Substitutions in a minibinder designed against polyketide cyclase

Polyketide cyclase target sequence: MMRIDRTVETSAPTSEVFAFLADFTTTEQWDPGTVRTERISGDGGVGTAYANTSRFLGRNTDLTYVVEAYEPGARVELRGENKTVVAHDTMTFVPTATGGTSVRYVADFELKGMARMVAPLLTPAFTRLGDKASDQMRATLDRLGR

Starting binder sequence: DEEEEERKKELEKAKKILRRAKEAMKENGEDDDKEFRDILLIALENVKEDFGSEEAFEEFKKELFA

Folding the sequences together gives this model.
């Protein structure tokens, strides 16, 4: 199992940060591993589904993400899945003392079936992607607070 | 040197993982499945720089998917 756990702080207000990140289609703007994320059903709350295409080491992989928890202004959780992979993404939002937002993004990534055998070979690249994603998220969110 | 010997050791470990994964997928009839093939290719490409040359990488890739 591969895990990303990163905290990003921004000056943008929590309501704006939540509205932006809880709409998973915005991964196209801040997640360097995302080629496309399209909402296919739902209104953003629990049960909302997204078709995601991610690019990893030059290859595209499609996942279906479903919102499993939705707490406005505070938390959103998604489960992404295809034949070889399950992803669990959690974003939590805490206002800062200066009127900005602290976002904690936790992603657990688990290979399924026989694909589990290659997990040790993927972990280093996964960690690097997580670092790049957190940097781009911060930059994107800082533009919201302007 | 010490750095090159570590690279070679890690590469042989990676090759063993890839061969075993390919064999397991073949035994389950999944070696022709796009998603399993893609994850195997992704894992292989993640260790490409450890091969030391494009020739060595391509030779192993051909062997793995033969």
């Amino acid at each position: 199992m591969m895990r990303i756990d990163r905290t990003v702080e921004t000056s943008a207000p929590t309501s704006e940060v939540f509205a932006f990140l809880a709409d998973f289609t915005t991964t196209e703007q801040w997640d360097p591993g995302t080629v496309r994320t399209e909402r296919i059903s739902g209104d953003g709350g629990v049960g909302t589904a997204y078709a995601n295409t991610s690019r990893f080491l030059g290859r595209n992989t499609d996942l279906t993400y479903v919102v499993e928890a939705y707490e406005p202004g505070a938390r959103v959780e998604l489960r992404g899945e295809n034949k070889t992979v399950v992803a669990h993404d959690t974003m939590t939002f805490v206002p800062t003392a200066t009127g900005g937002t602290s976002v904690r993004y936790v992603a657990d990534f688990e290979l399924k079936g026989m694909a589990r055998m290659v997990a040790p070979l993927l972990t280093p690249a996964f960690t690097r992607l997580g670092d790049k994603a957190s940097d781009q998220m911060r930059a994107t969110l800082d533009r919201l607070g302007r | 040197d010490e750095e090159e010997e570590e690279r070679k050791k890690e590469l042989e470990k990676a090759k063993k993982i890839l061969r075993r994964a390919k064999e397991a997928m073949k035994e389950n009839g999944e070696d022709d499945d796009k998603e399993f093939r893609d994850i195997l290719l992704i894992a292989l490409e993640n260790v490409k720089e450890d091969f030391g040359s494009e020739e060595a990488f391509e030779e192993f890739k051909k062997e793995l998917f033969a």

Every structure and outcome described here is a computed prediction, and none has been measured.

1. The first substitution, A14N in helix 1 of the binder, is predicted to be neutral for binding. Asparagine rests against the target's Leu121 just as alanine does, so the site appears to tolerate a modestly larger, polar side chain. The starting design remains the current lead.

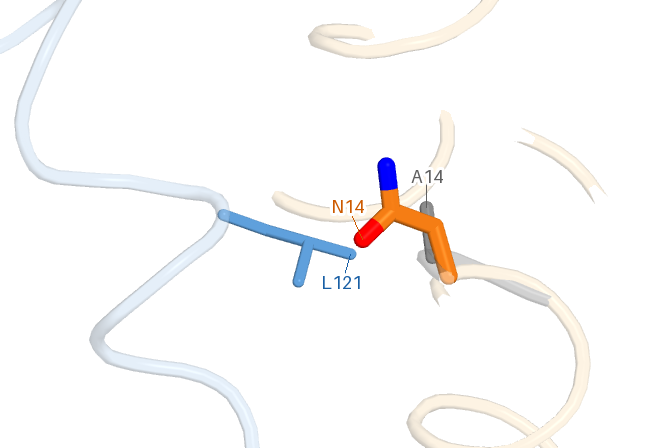
A14N beside target Leu121, with the old side chain in gray, the new one in orange and the target in blue. Throughout, dashed lines are the polar contacts of just the one model drawn; a bond that most other predictions lack is treated as absent in the text.

2. With A24P, I39V and E45H introduced, predicted affinity falls, and the variant is set aside. In helix 2, binder Val39 exchanges the isoleucine's hydrophobic partners, target Leu111, Ala115 and Leu122, for Thr84. Binder Pro24 keeps target Met114 but loses Met117, and His45 finds no lasting partner. Proline lacks a backbone amide hydrogen and may disturb helix 1, although the three effects cannot be separated.

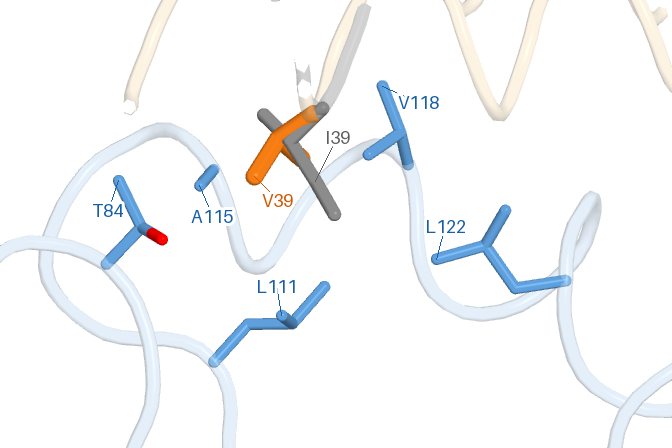
I39V with target Thr84, Leu111, Ala115, Val118 and Leu122.

3. When A14W is introduced into the current lead, modelled binding weakens sharply. Tryptophan still meets target Leu121, but binder Ile17 loses target Val118, and the distant binder residues Asp33 and Glu35 lose packing against target Lys83 and Asn82. Since alanine and asparagine both fit, the bulky indole probably shifts the whole binder. It is not retained.

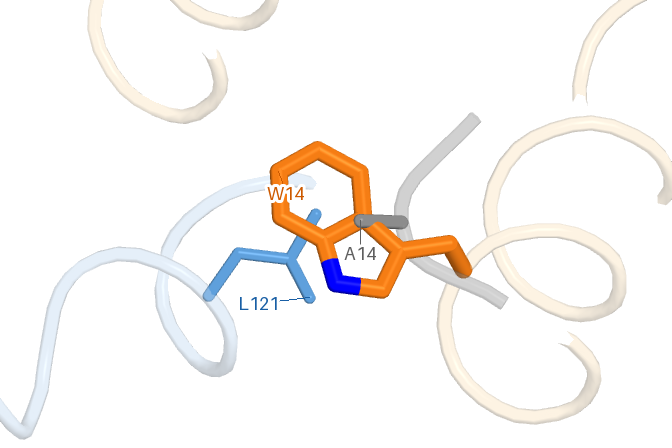
A14W beside target Leu121.

4. The pair I39R and V47Y, both in helix 2, is predicted to be strongly destabilizing for binding and is dropped. The variant has no reliable placement on the target. Arginine would bring a charge among the target's nonpolar Leu111, Ala115 and Leu122, while tyrosine adds bulk where valine only grazes target Leu121. Either could be responsible.

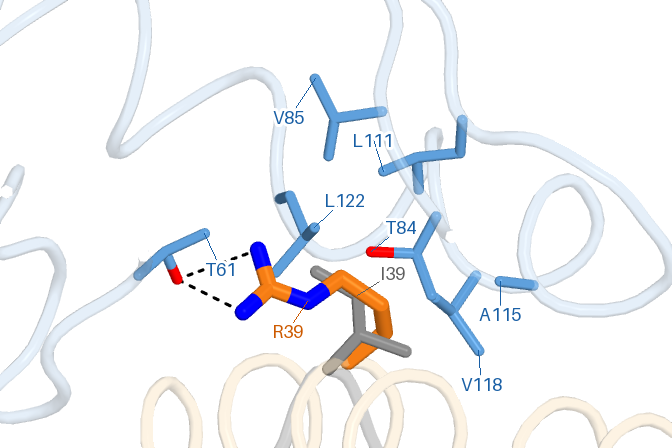
I39R with target residues including Thr84, Leu111, Ala115 and Leu122.

5. With L18F, I39V and N46Q, computed affinity declines, leaving the lead unchanged. Binder Phe18 adds target Val118 to its contact with Leu121, but its helix 1 neighbours Ala14 and Ile17 lose their packing, as though displaced by the ring. Binder Val39 lies against target Thr84 and Ala115. Binder Gln46 keeps target Leu57 without the asparagine's hydrogen bond to the Leu121 backbone. No single cause is isolated.

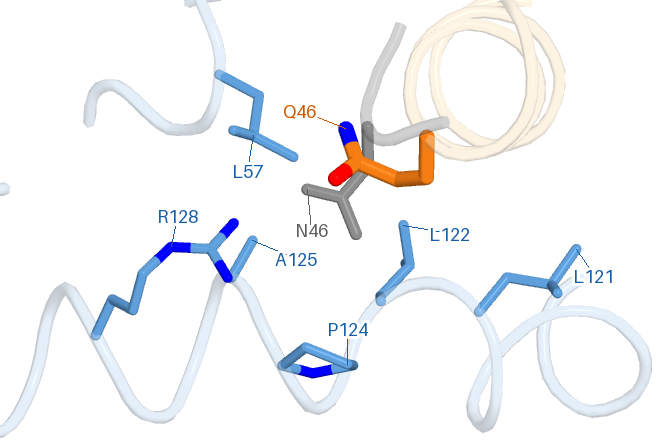
N46Q with target residues including Leu57 and Leu121.

6. Introducing K34R into helix 2 weakens predicted binding, so lysine stays. The lysine only brushes target Asn60, arginine makes no persistent contact, and binder Ile39 loses target Leu111. With the positive charge conserved, these small differences do not readily explain the result.

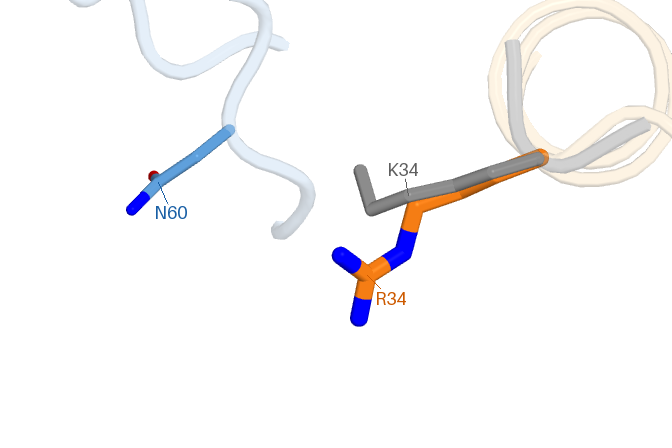
K34R near target Asn60.

7. The substitution I42M is predicted to be stabilizing for binding. Isoleucine at this helix 2 position lies against Phe56 and Arg59 in a strand region of the target, and methionine keeps both while adding Leu57. Its longer, unbranched chain plausibly follows this surface more closely. Elsewhere, binder Met25 gains target Ala115 and binder Ile39 loses target Leu122. This variant becomes the current lead.

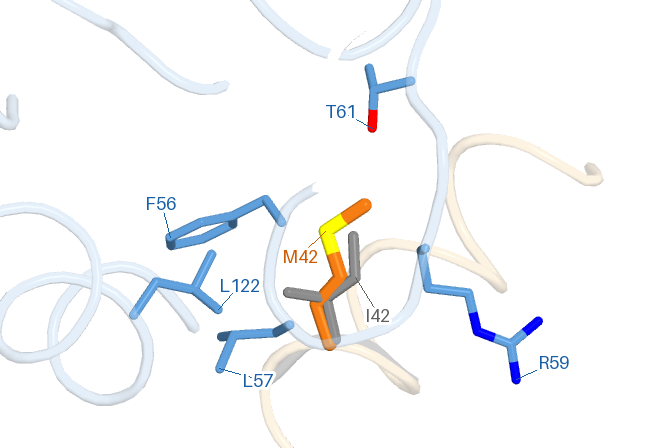
I42M with target residues including Phe56, Leu57 and Arg59.

8. With A14W, E35Q and I39H together, expected affinity falls steeply, and none is kept. No dependable arrangement of the complex emerges. Tryptophan at position 14 has already proved costly alone. In addition, glutamine removes the charge behind binder Glu35's salt bridge to target Lys83, and histidine puts a polar ring where isoleucine meets target Thr84 and Ala115. Their separate costs are unknown.

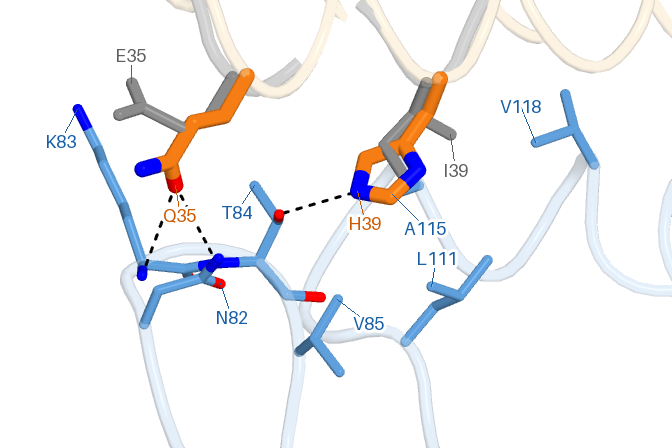
I39H and E35Q with target residues including Lys83, Thr84 and Ala115.

9. When R20M, I39N and A43L enter the current lead, predicted binding is greatly weakened, and the variant is discarded. Its position on the target is uncertain. Binder Ala43 sits against target Val118, Leu121 and Leu122, where leucine may not have room, and Asn39 would bring an amide to a largely nonpolar patch. Binder Arg20 has only a marginal contact with target Met117 to lose.

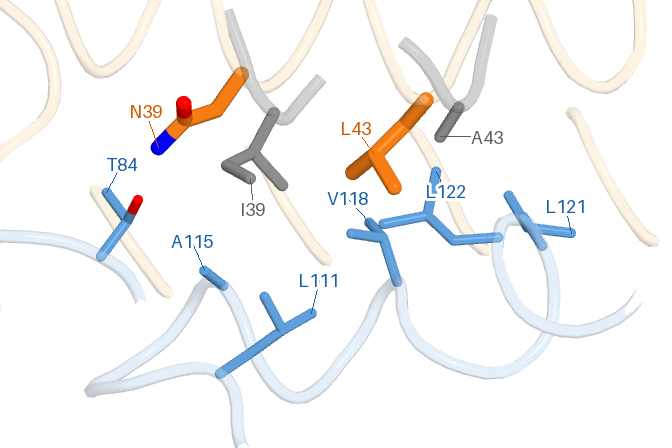
I39N and A43L, overlaid on the earlier design's pose, with target residues including Ala115, Val118, Leu121 and Leu122.

10. The combination F36L, E45M and N46A in helix 2 is computed to favor binding and becomes the current lead. The contacts do not explain the gain. Binder Leu36 keeps target Ala115 but gives up the phenylalanine's Lys83 and Thr84, and Met45 touches target Leu57 more lightly than glutamate does. Binder Ala46 keeps target Leu57 while forfeiting the hydrogen bond to the Leu121 backbone, which is evidently dispensable here. All three new residues favor helices, which may contribute.

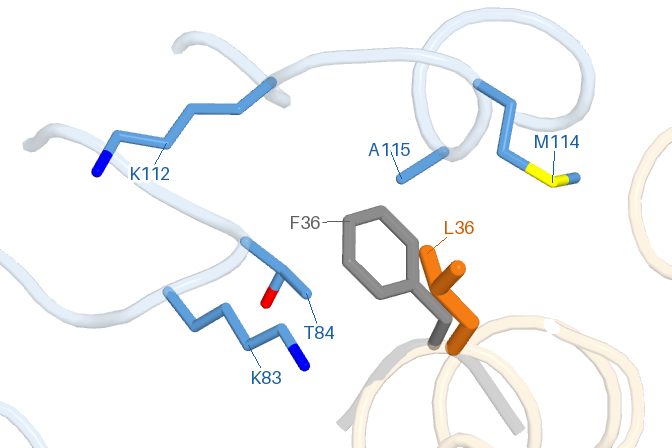
F36L with target residues including Lys83, Thr84 and Ala115.

11. With I39L and M42I introduced, modelled affinity drops, and the lead stands. Binder Leu39 trades target Thr84 for Val118 while keeping Ala115. Binder Ile42 touches target Phe56 as well as the methionine's current partners, Leu57 and Arg59, so an extra contact need not mean a better fit. The decline agrees with the preference for methionine in trial 7, though leucine may share in it.

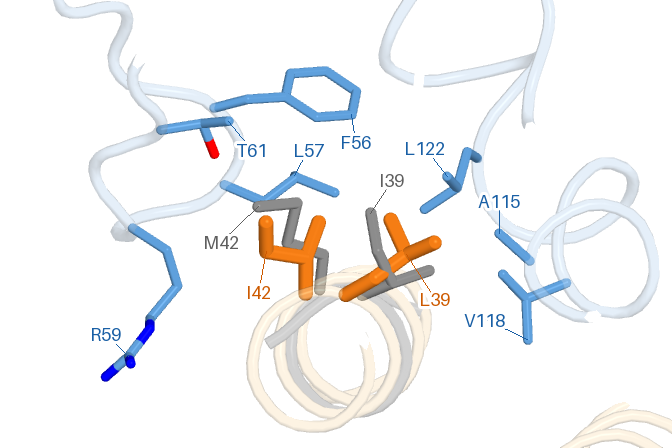
M42I and I39L with target residues including Phe56, Leu57, Arg59, Ala115 and Val118.

12. Adding R20L, A24I and M42F markedly weakens predicted binding, and they are not carried forward. In helix 1, binder Leu20 settles on target Met117, and Ile24 on Met114 and Met117, firming up light contacts. Binder Phe42 keeps target Arg59 but swaps Leu57 for Phe56. The rigid ring may suit this strand less well than methionine, or the added bulk in helix 1 may hold the binder away.

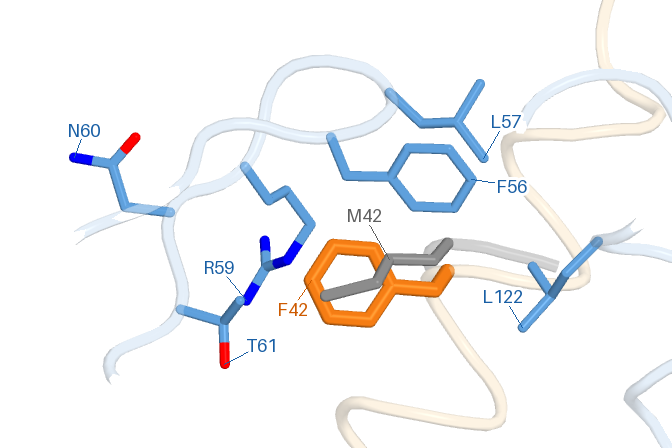
M42F with target residues including Phe56, Leu57 and Arg59.

13. The charge reversal E59K, in the binder's helix 3, is predicted to be neutral for binding. Neither side chain engages the target consistently, which probably accounts for the indifference. The current lead keeps glutamate.

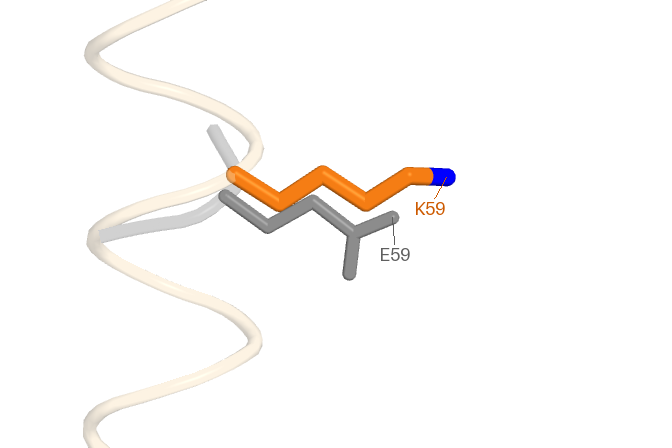
E59K, with no target residue close enough to be drawn.

14. With I39N, L41F and A46L, computed affinity falls sharply, and the variant is dropped. The complex cannot be modelled with confidence. Asparagine again replaces the nonpolar isoleucine facing target Thr84 and Ala115, while the other substitutions enlarge the side chains against target Arg59 and Leu57. Both polarity and crowding are plausible causes.

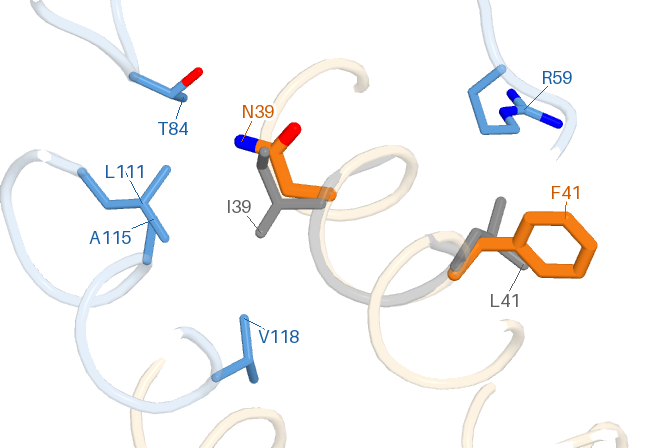
I39N and L41F, overlaid on the earlier design's pose, with target residues including Arg59, Thr84 and Ala115.

15. When E27A is introduced into helix 1, predicted binding is essentially unchanged. Neither glutamate nor alanine holds a contact with the target, so the charge seems to matter little. The substitution is not adopted.

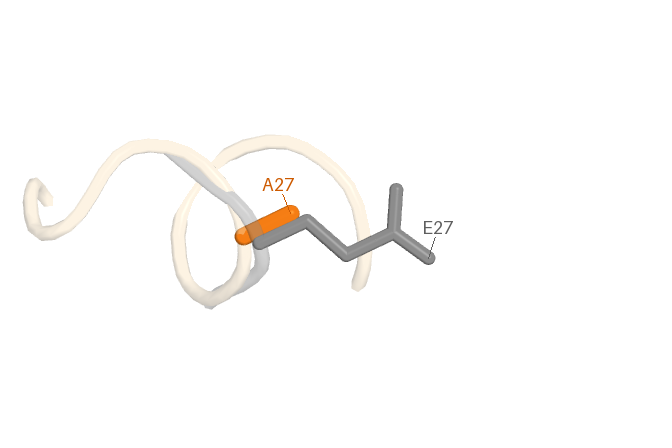
E27A, with no target residue near enough to appear.

16. The pair D38N and I39V is predicted to stabilize binding and becomes the current lead. Binder Asp38 forms a salt bridge with target Arg59, whereas asparagine packs against that arginine and hydrogen bonds to both it and the backbone of target Asn60. Unlike a carboxylate, the amide can donate as well as accept hydrogen bonds. Binder Val39 keeps target Thr84 but loses Ala115, and binder Met42 gains target Thr61. Valine also appears in the unfavorable trials 2 and 5, making asparagine a tempting explanation, but neither substitution is tested alone.

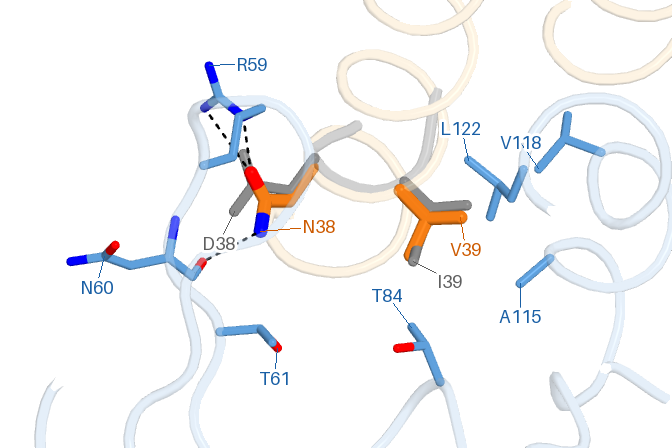
I39V and D38N with target residues including Arg59, Asn60, Thr61 and Thr84.

17. With L41Y and A46F introduced, expected affinity drops a long way, and neither is retained. Binder Tyr41 lies against target Arg59 as leucine does, and Phe46 reaches beyond target Leu57 to Pro124 and Ala125. Meanwhile, binder Met42 shifts from target Thr61 to Phe56. As in trial 14, enlarging positions 41 and 46 together may push helix 2 out of its preferred fit.

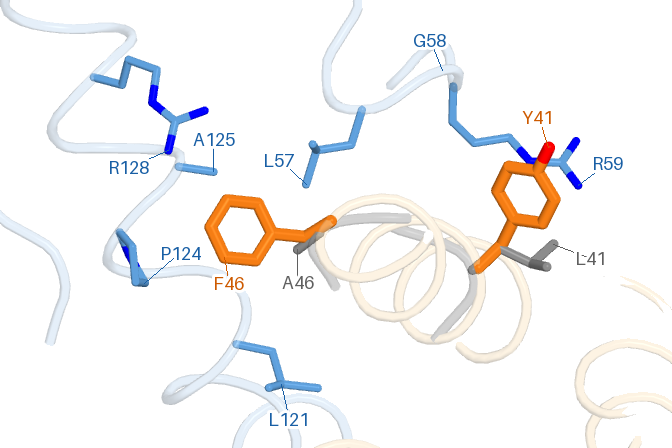
A46F and L41Y with target residues including Leu57, Arg59, Pro124 and Ala125.

18. Introducing E30K into the loop after helix 1 leaves predicted binding about the same. Both side chains lie against target Met114, presumably through their methylene groups, so the terminal charge seems unimportant. The current lead is kept.

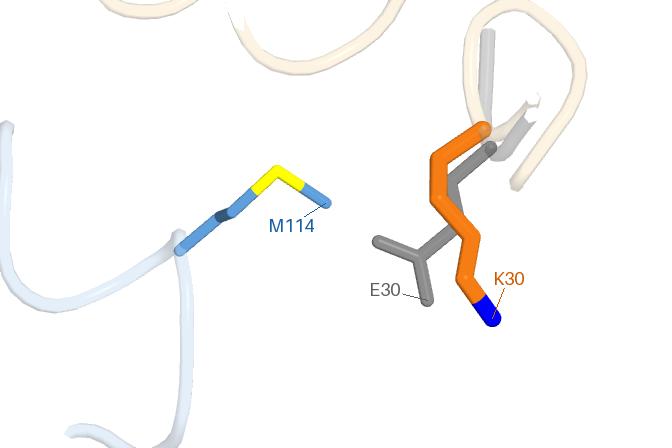
E30K beside target Met114.

The best design overall is that of trial 16. It carries F36L, D38N, I39V, I42M, E45M and N46A, all in helix 2, and is predicted to bind far better than the start, with a confidently modelled interface.

Final binder sequence: DEEEEERKKELEKAKKILRRAKEAMKENGEDDDKELRNVLLMALMAVKEDFGSEEAFEEFKKELFA

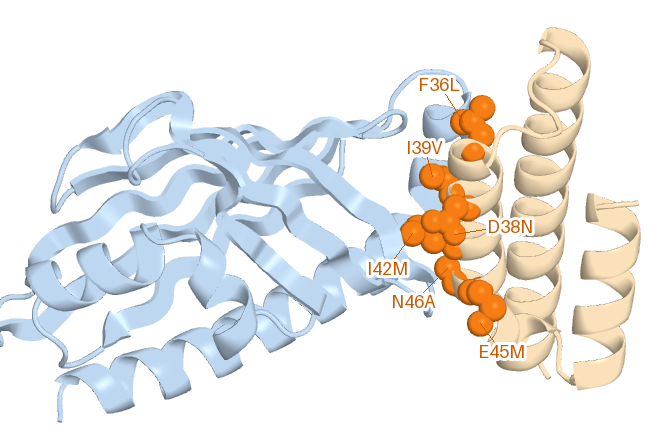
The final complex, with the target in pale blue, the binder in pale orange and the side chains that differ from the start as orange spheres.

The predictions favor a binder that covers two surfaces of this target. The helical patch comprising target Met114, Ala115, Met117, Val118 and Leu121 takes small or aliphatic side chains, supplied by binder Ala14, Ile17, Leu18, Ala21, Ala24, Met25, Leu36 and Ala43. The strand region from target Leu57 to Thr61 favors a flexible methionine at binder position 42, the only gain traced to a single substitution. It is supported by Leu41, a small Ala46 and a hydrogen-bonding Asn38. Binder Val39 meets target Thr84, while the acidic Asp33 and Glu35 engage target Lys83.

The predictions argue against tryptophan at binder position 14 and, less strongly, arginine at 34. On the evidence of combined substitutions only, they also disfavor polar or charged residues at 39, proline at 24, and added bulk at 18, 24, 41, 43 and 46 or an aromatic ring at 42. Charge at binder positions 27, 30 and 59 makes little predicted difference. Overall, the modelled interface favors compact, well-fitted side chains over large ones that merely touch more of the target.